Designing a minibinder against a Sphingobium DnaA domain protein

A lone proline sits among leucines and aspartates at a mostly helical site on the target, a chromosomal replication initiator DnaA C-terminal domain-containing protein from an unclassified Sphingobium. Every structure and outcome here is a computer prediction rather than a measurement.

Target sequence: MSAMPRKTFCRQCNSQVALCEAVRCRSRFCKVKQDWPVTPARYESAELLATVSNSPPLLCQIIFTAAGDDKAMVADLRSNLQGDPLCRLRHAIAWAGKELGFSYHSIGRALNRDHSSVMHSHRVALRLVPLDDAFRLLCEDLARVGESAA

Starting binder, 73 residues: GVARALALLRSGPFRFYRGYYRKLARILRASDEDEDRFWREVGEELARSGESPDRVFFRALDRFARRMLRRRA

Folding the sequences together gives this model.
């Protein structure tokens, strides 16, 4: 058994100490770079995402709808990528989830984000809905996914 | 011009902008002519404005939504 490297925190490789020498994080903020298998996880369906994320199937359907059923965009929504339009989509998903009665924690599991980030996204969405017709229409369309499934 | 402005859009995550537009366009039943007008307006504003592409895009998108809603009212 080779000596294990000292544990180094990285948001994307969080617990893979045993793999640190073979896999390095590409984040510029990570002290140990990760050469993780290069394809980000792309779940084939909302059902699979709900299973692996332990989150409500309806939230995962909302995420796929927001992404236009584009598996790569679902992965981007669940990543640490910043900037619009990804952030706006996350805000709309948070709004729709809260309108349907889901907790910030369950929305966070579905989006692979901390519940405090989801709370922020929801607050931003609440400010945008009365001011931006395009955003409001998107939000309402996503919430309707819950009505169709019911 | 417009061609230069559209080239600038290719330097950003254009996939995300087109996807966002297409979702709203489906809701509003926008035609191909409506889409051509929208992207022309974005390109013209990018050529004229020093603002970031995302600010120009979202302002144009809200204007587009208002125009389509008034047409249907």
């Amino acid at each position: 058994m080779s000596a294990m490297p000292r544990k180094t925190f990285c948001r994307q490789c969080n617990s893979q100490v045993a793999l640190c020498e073979a896999v390095r994080c590409r984040s510029r903020f990570c002290k140990v770079k990760q050469d993780w298998p290069v394809t980000p996880a792309r779940y084939e369906s909302a059902e699979l995402l709900a299973t692996v994320s332990n989150s409500p199937p309806l939230l995962c359907q909302i995420i796929f709808t927001a992404a236009g059923d584009d598996k790569a965009m679902v992965a981007d929504l669940r990543s640490n990528l910043q900037g619009d339009p990804l952030c706006r989509l996350r805000h709309a998903i948070a709004w729709a989830g809260k309108e349907l009665g889901f907790s910030y924690h369950s929305i966070g599991r579905a989006l692979n984000r901390d519940h405090s980030s989801v709370m922020h996204s929801h607050r931003v969405a609440l400010r945008l809905v009365p001011l931006d017709d395009a955003f409001r229409l998107l939000c309402e369309d996503l919430a309707r996914v819950g009505e169709s499934a019911a | 011009g417009v061609a230069r402005a559209l080239a600038l859009l290719r330097s950003g995550p254009f996939r995300f902008y087109r996807g966002y537009y297409r979702k709203l366009a489906r809701i509003l039943r926008a035609s191909d002519e409506d889409e051509d007008r929208f992207w022309r307006e974005v390109g013209e504003e990018l050529a004229r404005s020093g603002e970031s592409p995302d600010r120009v895009f979202f302002r144009a998108l809200d204007r587009f939504a208002r125009r389509m809603l008034r047409r249907r009212a």

Each trial makes swaps in the working design, the best binder so far, and is compared with it.

1. Q: The starting binder has no reliable pose, so K23 and L24 in its helix 2 have no known partners. Do K23R and L24S make it a weaker binder? A: Yes, it is predicted to be weaker, and both swaps are dropped. The pose stays uncertain, leaving no contacts to explain why.

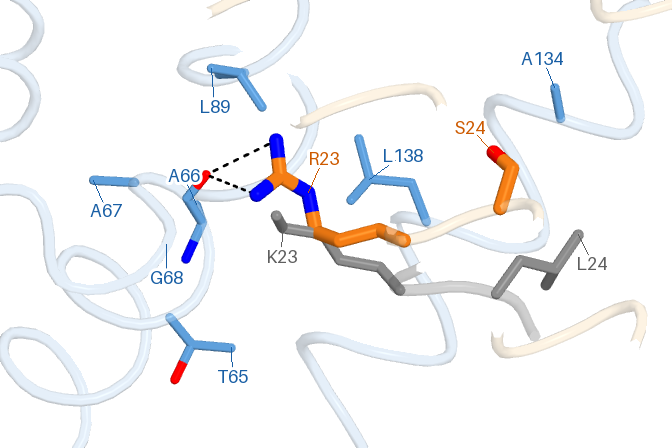
K23R and L24S near target T65, A66, A134 and L138, with old side chains gray, new ones orange and target residues blue. These views use one predicted model apiece and draw its polar contacts as dashes; some don't hold up in repeat predictions, and the text doesn't count them.

2. Q: Binder F58 and R66, in helix 4, also lack known partners. Do F58R and R66L reduce the hold on the target? A: Yes, the modelled hold is reduced, and neither is kept. An aromatic ring gives way to a charge and a charge to a hydrocarbon, but without a dependable pose the cause is unclear.

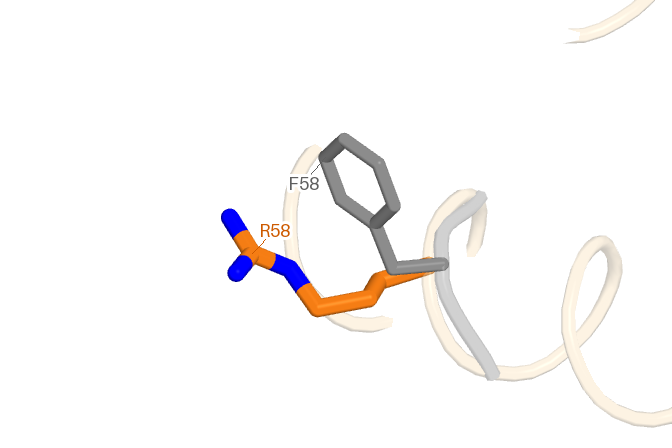
F58R, with the old binder laid onto the new pose and no target residue close enough to draw.

3. Q: Binder K23 still has no defined contacts. Is K23R alone harmful or helpful? A: Helpful, the prediction says, and it joins the working design. A credible pose emerges, with R23 lying against target T65 and A66, hydrogen bonding to the T65 backbone and forming a salt bridge with D141. Arginine's broad charged tip probably serves both partners better than lysine's single amine. This also points to L24S as the liability in trial 1.

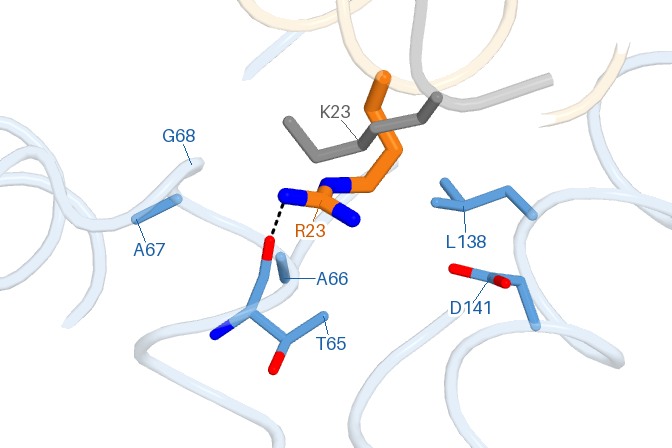
K23R near target T65, A66 and D141.

4. Q: In binder helix 2, F16 rests on target M73 and P85, and Y17 on P85. How is binding affected by F16A and Y17Q? A: Negatively, in the model, so both are discarded. The pose becomes uncertain. Aromatic rings sit well against proline, and removing both plausibly uncovers it, though their shares cannot be separated.

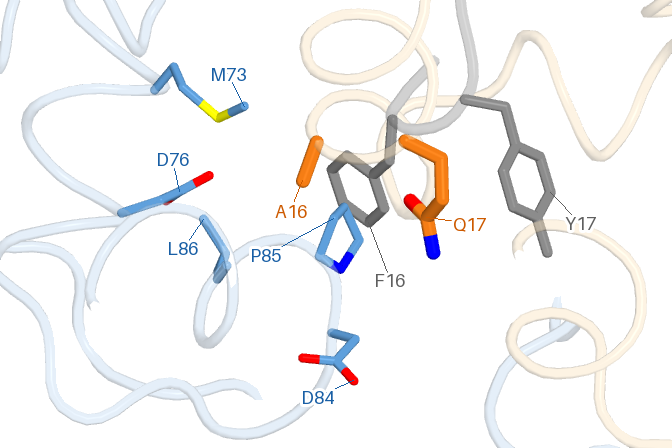
F16A and Y17Q near target M73 and P85.

5. Q: Binder L24 touches target A134 and L137, and L28 touches L137. Verdict on L24K and L28Q? A: Strongly detrimental to predicted binding, and neither stays. No trustworthy pose remains. Charged and polar side chains are probably poor covers for this hydrophobic patch.

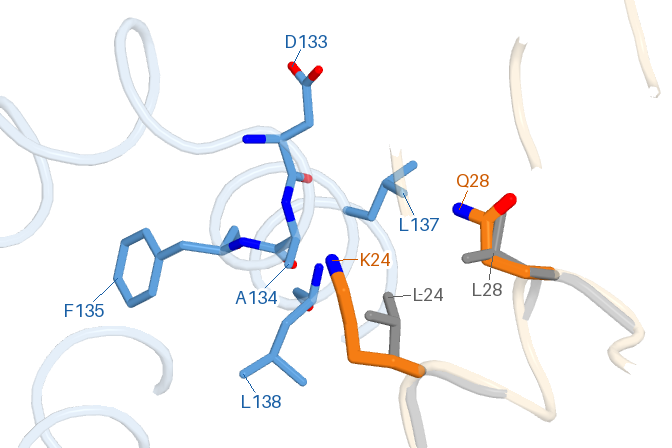
L24K and L28Q near target A134 and L137, with the variant laid onto the earlier design's pose.

6. Q: Binder L28 leans on target L137. Does L28W weaken binding? A: Yes, the computed binding is much weaker, so leucine stays. The model can no longer place the binder with confidence. Tryptophan is hydrophobic too, which suggests that size and shape also matter here.

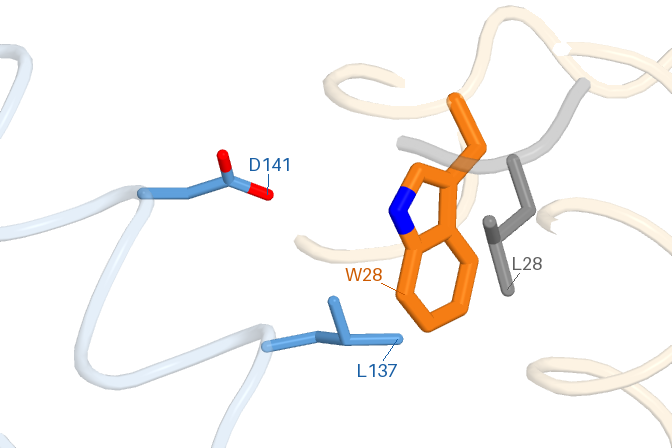
L28W near target L137 and D141.

7. Q: Binder I27 touches target D141. Binder D62 hydrogen bonds to the backbone of target D133 and A134, but rests against D132, close to the like charges of D132 and D133. Do I27A and D62R loosen the hold? A: Yes, the expected hold is looser, and both are dropped. The pose is left in doubt. Arginine should suit an acidic patch, but losing the backbone bonds or isoleucine's bulk may outweigh that.

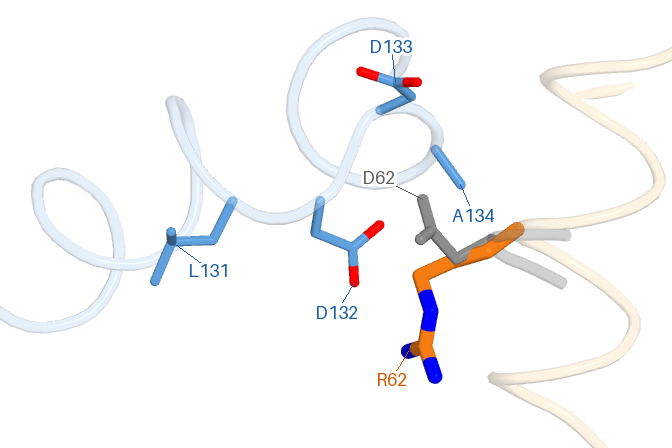
D62R near target D132, D133 and A134.

8. Q: In binder helix 2, G19 has no steady contact, while Y20 nestles against target P85, R88, L89 and L138. Are G19A and Y20F harmful or helpful? A: Helpful, by the prediction, and both carry forward. A19 grazes target M73, F20 keeps the tyrosine's partners, and binder R66 gains a salt bridge with target D133. Alanine may steady the helix better than glycine, though neither swap is tested alone.

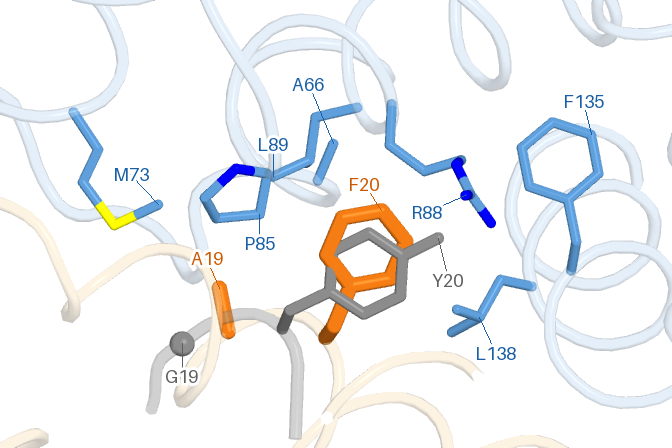
Y20F and G19A near target M73, P85, R88, L89 and L138.

9. Q: Binder Y17 lies on target P85, and binder A65, in helix 4, against target D133 and A134. How is binding affected by Y17L and A65L? A: Very negatively, as computed, and both are rejected. The binder has no dependable placement. Leucine may crowd the spot alanine fills or be a poor substitute for the ring over the proline.

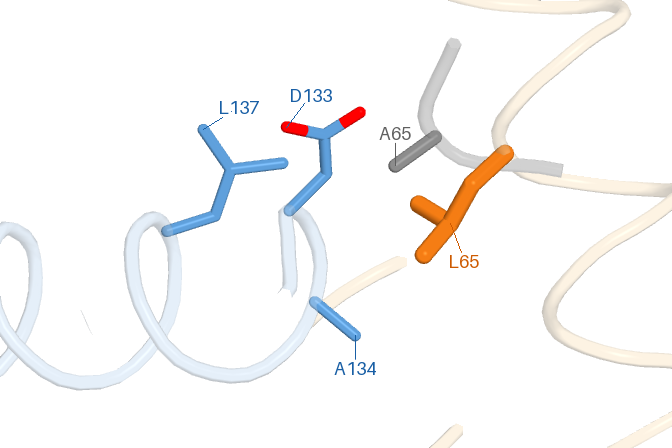
A65L near target D133, A134 and L137.

10. Q: Binder F16 now touches target M73, D76, P85 and L86. Verdict on F16M? A: Detrimental in the model, so phenylalanine remains. M16 reaches the same partners, but a flexible chain probably fills the space less snugly than a broad, rigid ring.

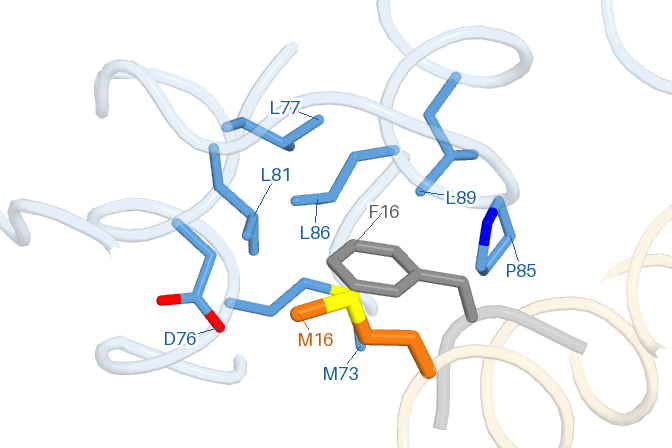
F16M near target M73, D76, P85 and L86.

11. Q: Binder I27 still meets target D141, and binder D62 sits by target D132, bonded to the backbone of D133 and A134. Do I27K and D62F make a weaker binder? A: Yes, one predicted to be far weaker, and neither is kept. The pose becomes unreliable. Lysine could in principle pair with D141, but phenylalanine cannot make aspartate's side-chain hydrogen bonds. Either swap could be responsible.

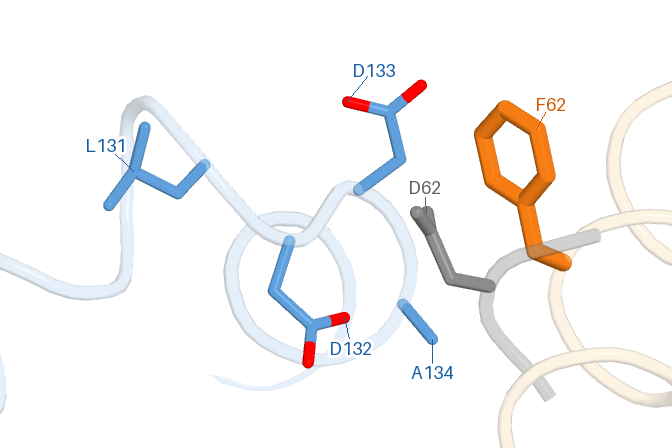
D62F near target D132, D133 and A134.

12. Q: Binder F20 contacts target P85, R88, L89 and L138, and binder D62 still bonds to target backbone beside the negative D132 and D133. Do F20Y and D62N reduce the hold? A: No, the modelled hold becomes firmer, and both enter the working design. Y20 keeps the same partners, while N62 retains the backbone bonds and adds a hydrogen bond to D132. The pose shifts, and binder A65 and R66 no longer press against D133. Removing charge repulsion while keeping aspartate's shape is a likely reason, although the restored tyrosine may contribute.

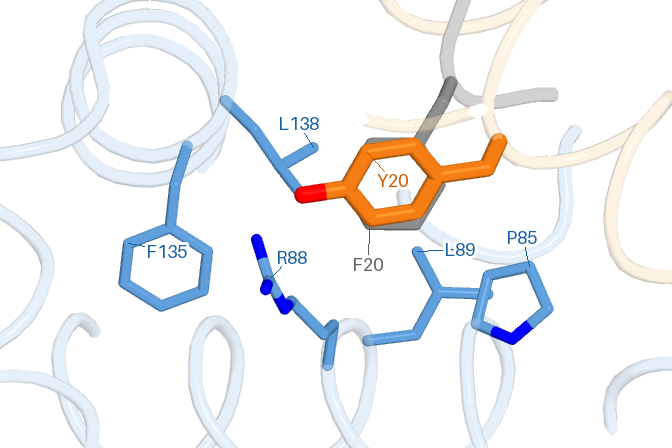
F20Y near target P85, R88, L89 and L138.

13. Q: Binder Y20 touches target P85, R88, L89 and L138, and binder N62 hydrogen bonds to target D132 and the backbone of D133 and A134. Are Y20F and N62R harmful or helpful? A: Very harmful, the model suggests, and both are dropped. The pose moves and F20 leaves P85. R62 makes a salt bridge with D132 but loses the backbone bonds, and binder A65 and L69 come against D133. Since F20 is compatible with the gain in trial 8, suspicion falls on arginine, perhaps too long for this spot.

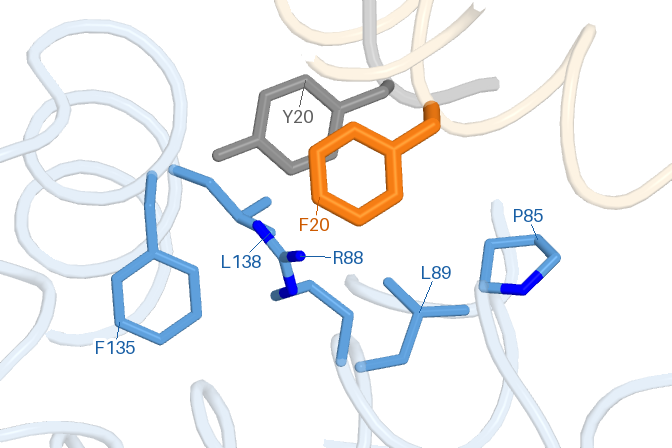
Y20F near target P85, R88, L89 and L138.

14. Q: Binder F16 sits against target M73, D76, P85 and L86. How is binding affected by F16S? A: Predicted binding falls sharply, so the swap is discarded. S16 loses D76 and the pose shifts, bringing binder R15 against target A72 and near the like charge of target R42. Small, polar serine probably leaves the hydrophobic surface poorly covered.

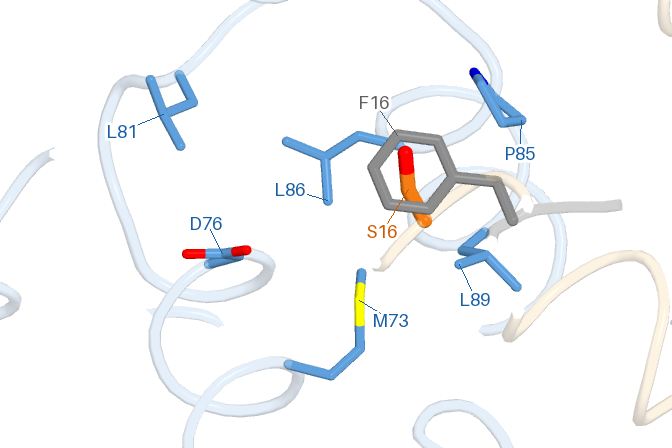
F16S near target M73, D76, P85 and L86.

15. Q: Binder S11, in a loop, has no steady contact, while R15 in helix 2 forms a salt bridge with target D76. Verdict on S11M and R15M? A: Strongly detrimental, as modelled, and neither stays. Neither methionine finds a lasting partner. Binder N62 also loses its hydrogen bonds to target D132 and A134, though it and binder A65 and R66 settle against D132 or D133. The missing salt bridge is the likeliest cost, but it is not isolated.

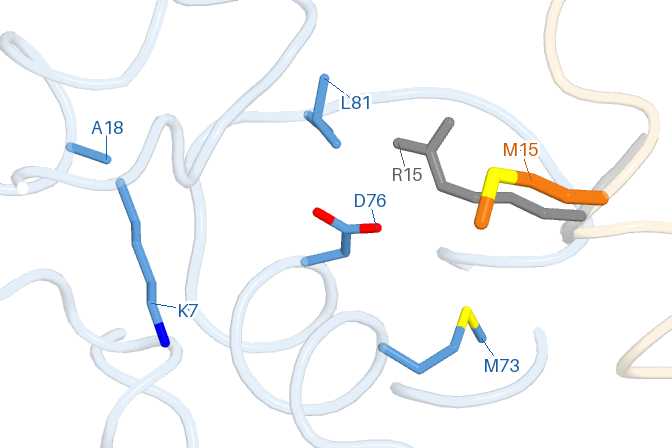
R15M near target M73, D76 and L81.

16. Q: Binder L24 touches target A134 and L137, while A60 in helix 4 has no steady contact. Do L24V and A60L weaken binding? A: No, it is predicted to be stronger, and both are kept. V24 touches only A134, and L60 stays clear of the target. Binder I27 now reaches target L137 and binder A65 meets target D133, while N62 rests on D132, giving up its hydrogen bonds to D132 and A134. Valine may allow a closer fit while staying hydrophobic, unlike the earlier serine and lysine, or L60 may brace the binder's fold.

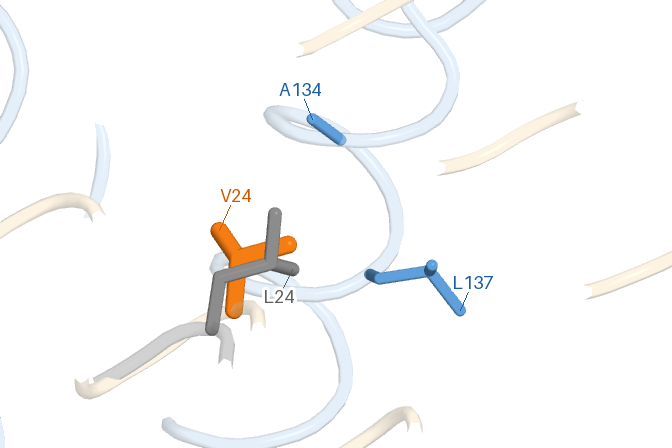
L24V near target A134 and L137.

17. Q: Binder F58 lies against target D84, P85 and R88, and binder R66 touches target D133 and forms a salt bridge with it. Do F58M and R66F reduce the hold? A: Yes, the computed hold is greatly reduced, and both are dropped. M58 keeps its partners, but F66 only brushes D133, which binder L69 now touches. Binder Y20 loses target L89, and binder R23 loses target T65. The vanished salt bridge, the missing ring at 58 or both may unsettle the wider interface.

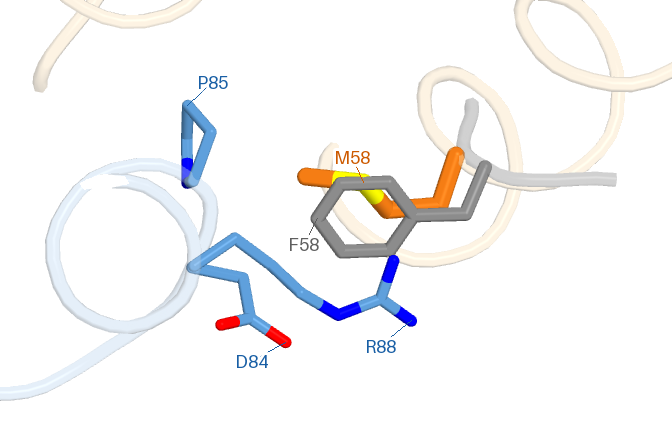
F58M near target D84, P85 and R88.

The best design overall comes from trial 16. It carries G19A, K23R, L24V, A60L and D62N, has a confidently modelled interface, and is predicted to bind far better than the start.

Final binder: GVARALALLRSGPFRFYRAYYRRVARILRASDEDEDRFWREVGEELARSGESPDRVFFRLLNRFARRMLRRRA

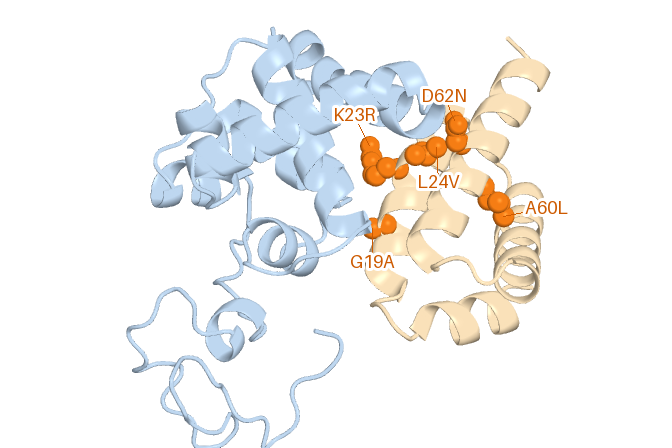
The whole final complex, with the target pale blue, the binder pale orange and side chains that differ from the start as orange spheres.

The predictions favor a binder whose helices 2 and 4 surround target P85 with aromatic rings, at binder positions 16, 17, 20 and 58. Phenylalanine at 16 has the most direct support, outdoing both methionine and serine. Over target A134 and L137, they favor modest hydrophobic side chains: binder V24, I27, L28, L61, A65 and L69, although 61 and 69 are never varied.

For the target's aspartates, the favored design places binder R23 at D141, R15 at D76 and R66 at D133, with only R23 tested alone. Beside target D132, binder position 62 appears to suit a short, neutral asparagine that can bond to the backbone.

The predictions argue against polar side chains at binder position 24 and tryptophan at 28. Less certainly, because these swaps come in pairs, they also argue against bulk at 62 or 65 and the loss of the arginines at 15 and 66.